VapC is a bacterial ribonuclease, the toxin of the VapBC toxin–antitoxin pair. The site considered here is formed mostly by helices, along with nearby loops and a little strand.

The target sequence is: MLLDTCFCIDLMRESHKGLSGPATAKMAELKEHEISISLFTLCELRAGAELSKNPQLELRKINLLTEYVEILYPDSSFPVIYGEAEAVLREKGARIPVMDLLIGITAKAAEQAVLTRDTEHFSRIPGLVVETY

The starting design is a 63-residue minibinder with three helices: MMSEETREAYRIAERILARAGDSPDARRGREIVEEYEDAFGEEDDDAFQFLVILLIAKLGRRR

Co-folded model of the target and the binder:
């Protein structure tokens, strides 16, 4: 299961609320041994932490996250998978934000489902399994 | 001072880790909990609660 950026943000925000919220509940239900994030999500989380009211706290949460999830990096197949998906999306007039495509292709290349609140965008990516929370 | 939410989080973490085996995740979890027990202020309460969420996901089948 690959966690998208919105899930990670919701999870971190919910930790201010004493272990309650929809992302927290979903995380507790995950039976998967392999929980991952993309490099692109990690980039977005670190940028958000630098812009936050308490960068040191948010960076500490990111560091904890990376202790327990696998970070998936693009390999040599990524440009091929990306290019094929982008071409399909353009042909259908169904383009999505570039960061969502980068995250979704990371999940697709790893043969993992993406866990997201934004099912509309990720569902457009051919062959990607999408789960929500 | 420690909130009730944080005290409950410590109890959950202790139960999970007491039942966990000797995996790398379990060993690292025990180290981090010990670090938190030793000194963090109210800002670190939120980070500890986040750690408990991660422990539940990786080890919580043993709760």
């Amino acid at each position: 299961m690959l966690l998208d950026t919105c899930f990670c943000i919701d999870l971190m925000r919910e930790s201010h609320k004493g272990l309650s919220g929809p992302a927290t509940a979903k995380m507790a239900e995950l039976k998967e041994h392999e929980i991952s994030i993309s490099l692109f999500t990690l980039c977005e989380l670190r940028a958000g932490a630098e812009l936050s009211k308490n960068p040191q706290l948010e960076l500490r949460k990111i560091n904890l996250l990376t202790e327990y999830v696998e970070i998936l990096y693009p390999d040599s197949s990524f440009p091929v998978i990306y290019g094929e998906a982008e071409a399909v999306l353009r042909e259908k007039g169904a383009r999505i934000p570039v960061m969502d495509l980068l995250i979704g292709i990371t999940a697709k290349a790893a043969e993992q489902a993406v866990l997201t609140r934004d099912t509309e965008h990720f569902s457009r990516i051919p062959g990607l399994v999408v789960e929500t929370y | 001072m420690m909130s009730e939410e944080t005290r409950e989080a410590y109890r959950i973490a202790e139960r999970i880790l007491a039942r966990a085996g000797d995996s790398p995740d379990a060993r690292r979890g025990r180290e981090i909990v010990e670090e938190y027990e030793d000194a963090f202020g109210e800002e670190d309460d939120d980070a500890f609660q986040f750690l408990v969420i991660l422990l539940i996901a990786k080890l919580g089948r043993r709760r």

All structures and binding effects here come from evaluating modelled interfaces, and none is measured. Each variant is built from, and compared with, the best design so far, called the reference. Mutations are always in the binder.

The first variant, Y36→W, enlarges an aromatic side chain in helix 2. The starting design has no reliable placement on VapC, so the tyrosine has no known partners. Predicted affinity is essentially unchanged. The placement stays uncertain, and the mutation is dropped.

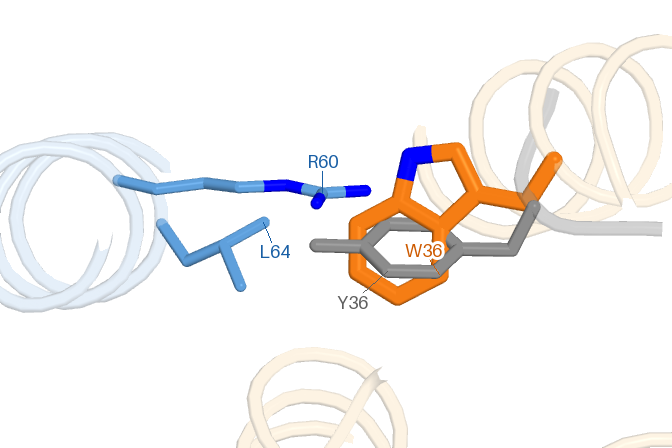
Y36→W beside target R60 and L64, with the old side chain in gray, the new one in orange and target residues in blue. Each close-up shows one of several predicted models, with close polar atoms joined by dashes; the text follows the consensus of the predictions, so the two can differ.

L54→E puts an acid in helix 3, replacing a leucine whose contacts are likewise unknown. It is computed to be unfavorable. With neither design docked convincingly, contacts cannot say why.

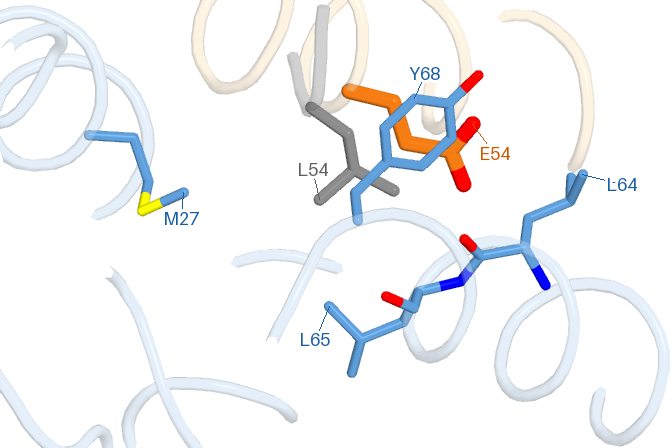
L54→E with target M27, L64, L65 and Y68.

I56→R swaps another helix 3 hydrophobe of unknown contacts for a long, positive side chain. The variant is more likely to bind, by the model, and becomes the reference. The binder now has a defined pose, although R56 only grazes target L19. Perhaps a charge here helps settle which face of the helix turns toward VapC.

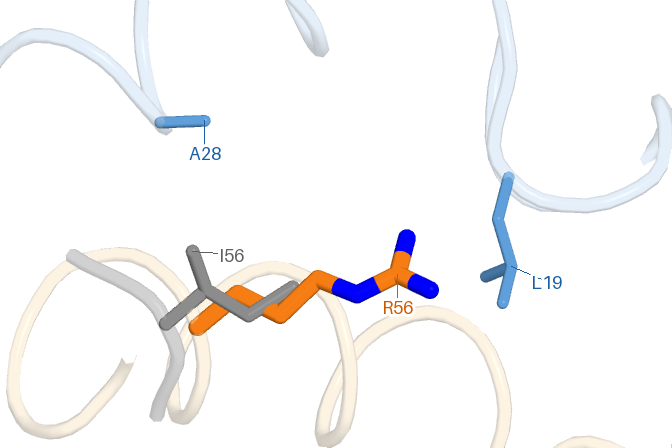
I56→R near target L19 and A28.

D45→M removes a salt bridge to target R60, while F50→I replaces a ring nestled among target L11, M12, S15, K61, L64 and L65. Predicted affinity is lower, and the pose becomes uncertain. The lost charge pair, a poorly filled pocket or both could be responsible.

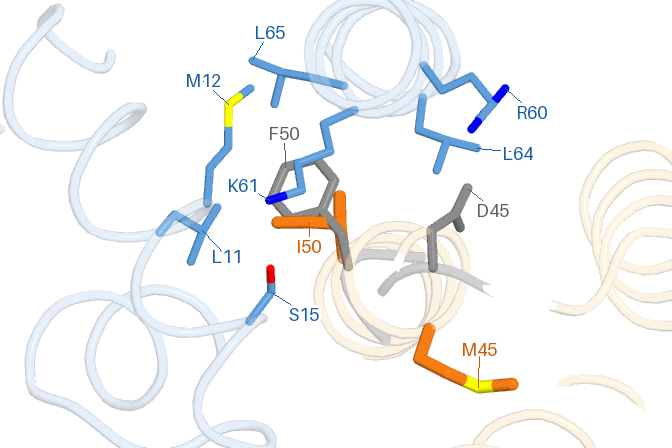
D45→M and F50→I with target residues including L11, M12, R60 and L65.

Next come R28→K, at a salt bridge to target E67, and L51→P, at a contact with target L64. The pair is expected to hurt badly, and no clear pose survives. Lysine keeps the charge, so helix-breaking proline is the likelier culprit, though it is not tested alone.

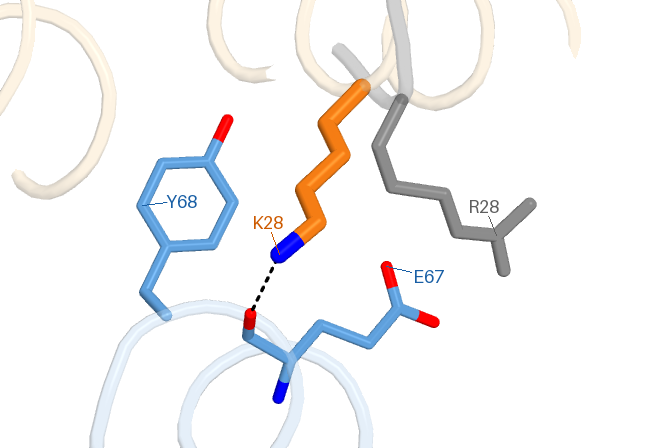
R28→K beside target E67 and Y68.

I53→A trims a side chain resting against target L11, S15, L19 and T24. Predicted affinity is far lower, and the model can no longer place the binder. A lone methyl group probably leaves this largely nonpolar patch unfilled.

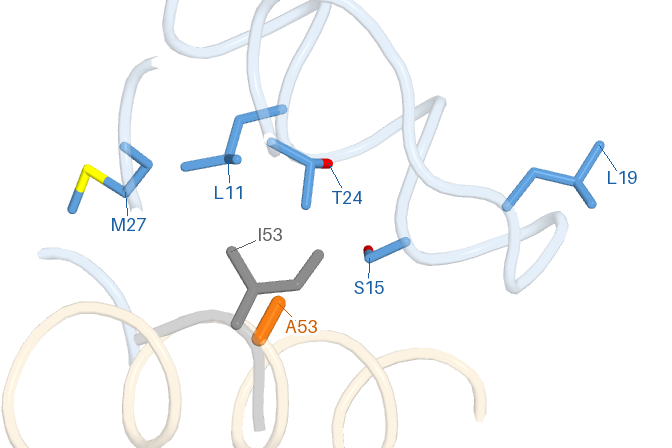
I53→A among target L11, S15, L19, T24 and M27.

D25→V alters a residue that meets target Y68 through packing and a backbone hydrogen bond, and F50→Y adds a hydroxyl to the ring beside target L11 and M12. This variant is computed to be unfavorable, with an unresolved pose. Burying a hydroxyl may be costly, but the valine could also contribute.

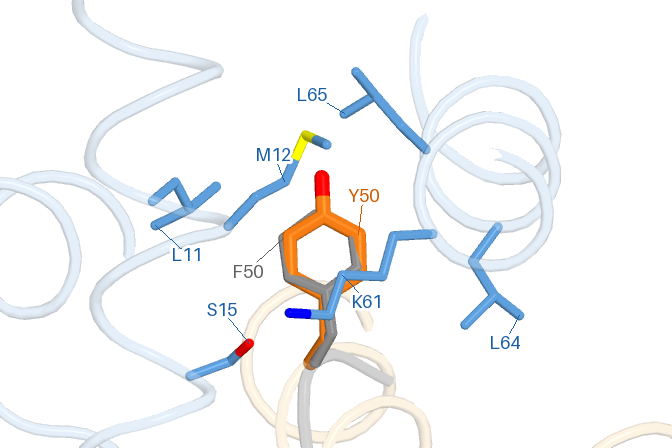
F50→Y amid target L11, M12, S15, K61, L64 and L65.

L54→N revisits a leucine now seen lying against target L64, L65 and Y68. By the model, binding is much less likely, and the docking loses definition. Both polar replacements at this position fare poorly, suggesting that it needs a hydrophobic side chain.

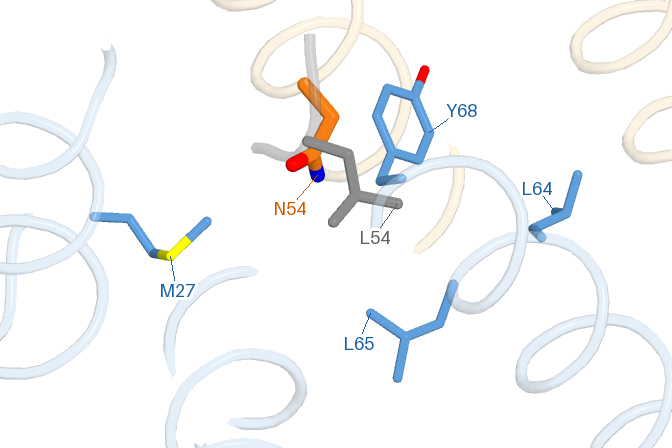
L54→N facing target M27, L64, L65 and Y68.

A57→R lengthens a residue whose only partner is target M27. The mutation is expected to help and joins I56→R in the reference. Arginine lies along target M27, L30, K31 and I35 and hydrogen-bonds to the backbone of L30 and H33. Its hydrocarbon stem and polar tip seem well matched to nonpolar side chains bordered by exposed backbone. Elsewhere, binder F40 meets target R60, while some contacts with target L64 and Y68 fall away.

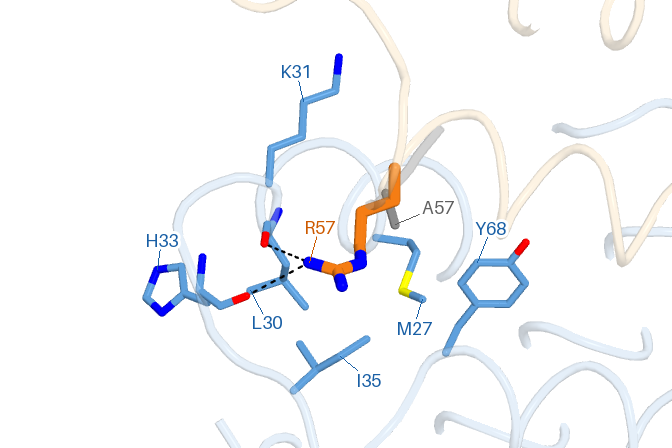
A57→R with target M27, L30, K31, H33 and I35.

D46→Y replaces an aspartate that hydrogen-bonds to target S15 and the H16 backbone and pairs with K61. Alongside it, I53→T changes the contact with target L11, S15, L19 and T24. The combination is computed to be strongly unfavorable and yields no dependable pose. It plausibly damages a polar network and hydrophobic packing at once.

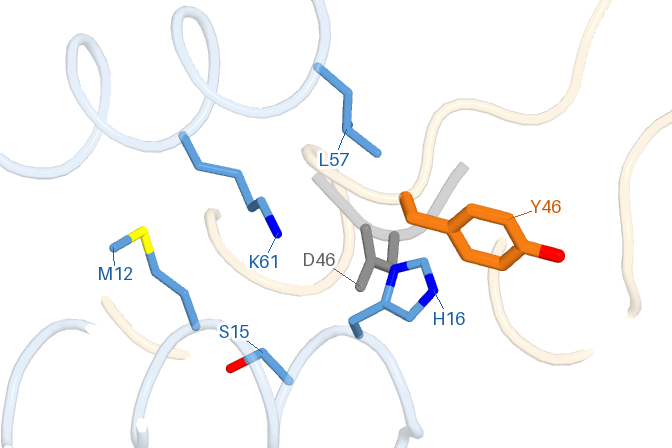
D46→Y near target S15, H16, L57 and K61.

F40→W enlarges a loop residue touching target R60, and R57→K changes the arginine reaching target L30 and H33. Predicted affinity is lower. W40 finds no consistent partner, while K57 keeps the backbone hydrogen bonds but loses target K31. Other contacts shift too, including loss of the salt bridge from binder E43 to target R60, so the cause is hard to assign.

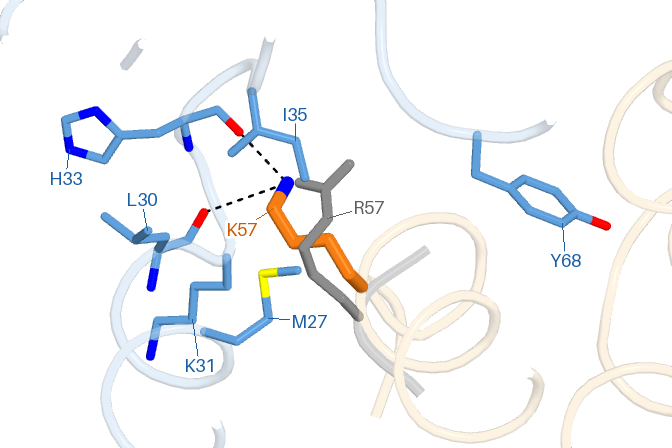
R57→K with target M27, L30, K31, H33 and I35.

V52→A shortens a residue that brushes target L19, and K58→R changes one lying against target Y68. Together they are expected to hurt severely. The binder loses its clear placement, an effect these modest contacts do not readily explain.

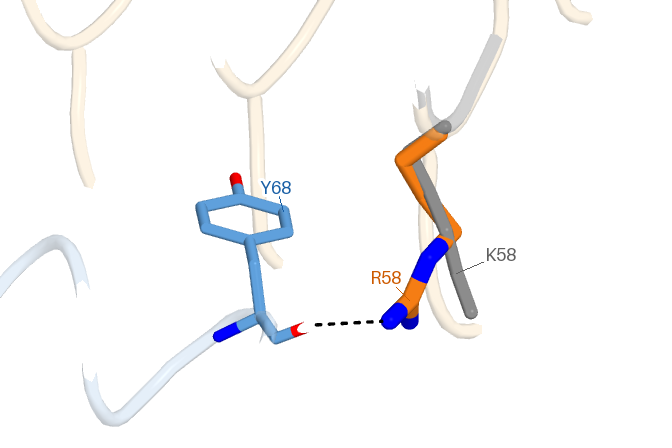
K58→R beside target Y68.

L51→V puts a shorter, branched side chain at the contact with target L64. The model makes this variant far less likely to bind and cannot settle on a pose. Valine has less reach than leucine and suits helices less well, and either could matter.

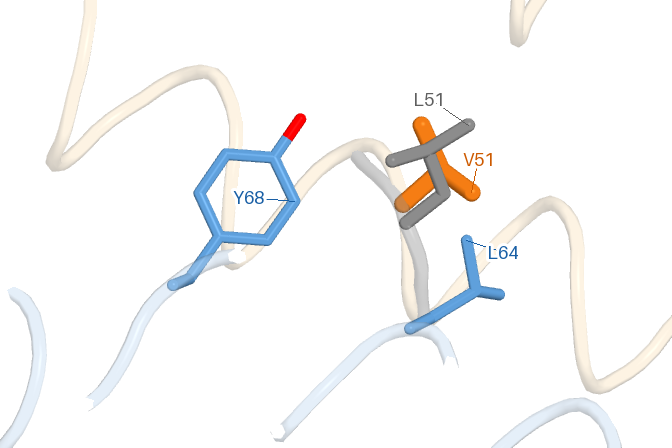
L51→V near target L64 and Y68.

Y36→F removes a hydroxyl from a ring that skims target R60, while Q49→R replaces a glutamine against target S15 and L19. Predicted affinity is higher, and both enter the reference. F36 now rests on target R60, and R49 hydrogen-bonds to the backbone of target S15 and H16 while touching G18 and L19. Binder helix 1 also reaches those last two residues, though binder F40 and E43 let go of R60. The new hydrogen bonds are an appealing explanation, but the two mutations cannot be separated.

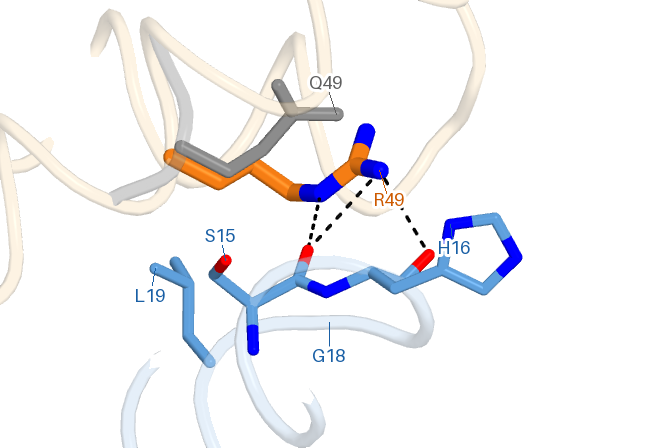
Q49→R with target S15, H16, G18 and L19.

K58→L changes the lysine against target Y68, and G60→W adds bulk to a loop glycine just within reach of target K31. The result is computed to be highly unfavorable. W60 does lean on K31, but L58 has no lasting target contact. Losing the Y68 contact or glycine's flexibility may outweigh the gain.

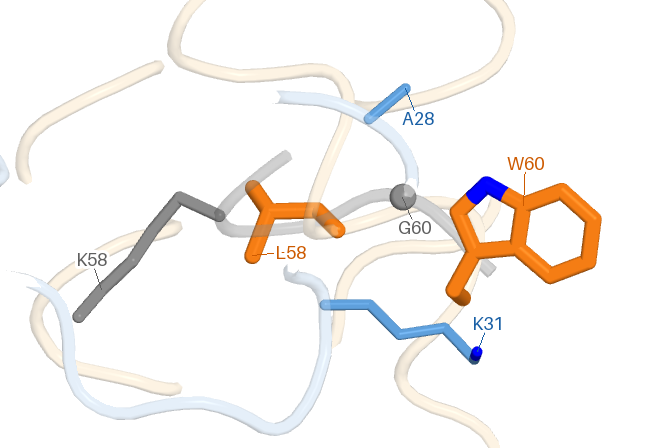
K58→L and G60→W near target A28 and K31, with the old binder overlaid on the new pose.

E8→F alters a helix 1 contact with target L19, and L55→K puts a charge on a position that currently touches target Y68. Predicted affinity is much lower, with no trustworthy pose. Lysine may disrupt nonpolar packing, although the new ring could share the blame.

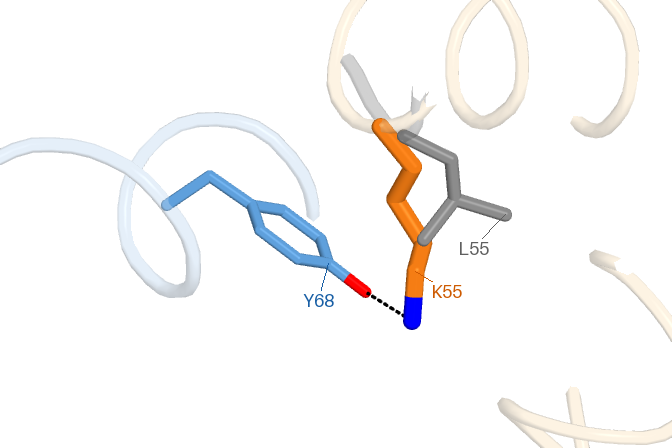
L55→K beside target Y68.

A47→E adds an acid at the fringe of target L57, R60 and L64, while F50→L replaces the ring in the pocket around target L11, M12 and L65. This is expected to hurt greatly, and the placement is again unclear. Every replacement of F50 accompanies a setback, suggesting that phenylalanine fits best, but each comes with a second mutation.

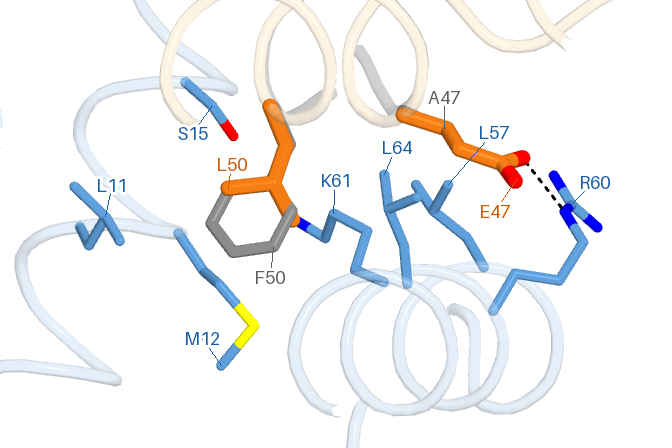
A47→E and F50→L with target residues including L11, M12, L57, R60 and L64.

L51→F enlarges a leucine now touching target L64 and Y68, and R61→P changes a loop residue that grazes target K31. The pair is computed to be favorable and is kept. Both positions retain their partners, while binder I32 loses target E67 and Y68, and binder L55 loses Y68. A larger ring may cover the patch better, consistent with valine's poor showing, or proline may steady the loop.

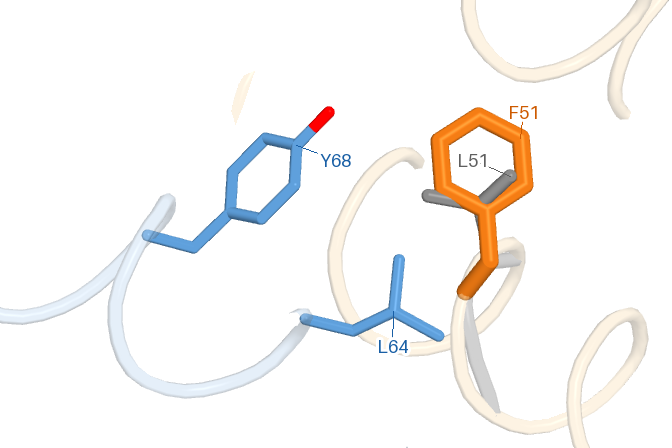
L51→F against target L64 and Y68.

This last variant is the best overall, with a confidently modelled interface and far higher predicted affinity than the start. It carries Y36→F, Q49→R, L51→F, I56→R, A57→R and R61→P.

Its sequence is: MMSEETREAYRIAERILARAGDSPDARRGREIVEEFEDAFGEEDDDAFRFFVILLRRKLGPRR

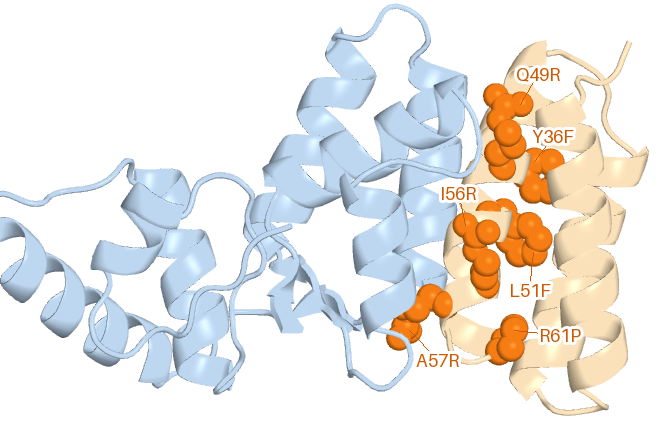
The final complex, with VapC in pale blue, the binder in pale orange and side chains that differ from the start as orange spheres.

For this site, the predictions favor a helix with a substantial hydrophobic face. Binder F50 fills the pocket around target L11, M12 and L65, I53 covers target L19 and T24, and F51 and L54 meet target L64 and Y68. From helix 2, F36 adds a ring against target R60.

Around that core, they favor polar side chains with specific partners. Binder arginines 49 and 57 combine packing with hydrogen bonds to the target backbone, and aspartate 46 engages target S15, H16 and K61. Arginine is also favored at 56, where it ends up hydrogen-bonded to the backbone of target L19. Binder R28, D44 and R62 form salt bridges with target E67, R60 and E32, respectively.

The clearest things to avoid, by the model, are smaller side chains at binder positions 51 and 53 and polar ones at 54. Proline within helix 3 and replacements of D46, F50 or K58 also look risky, though that evidence comes only from paired mutations.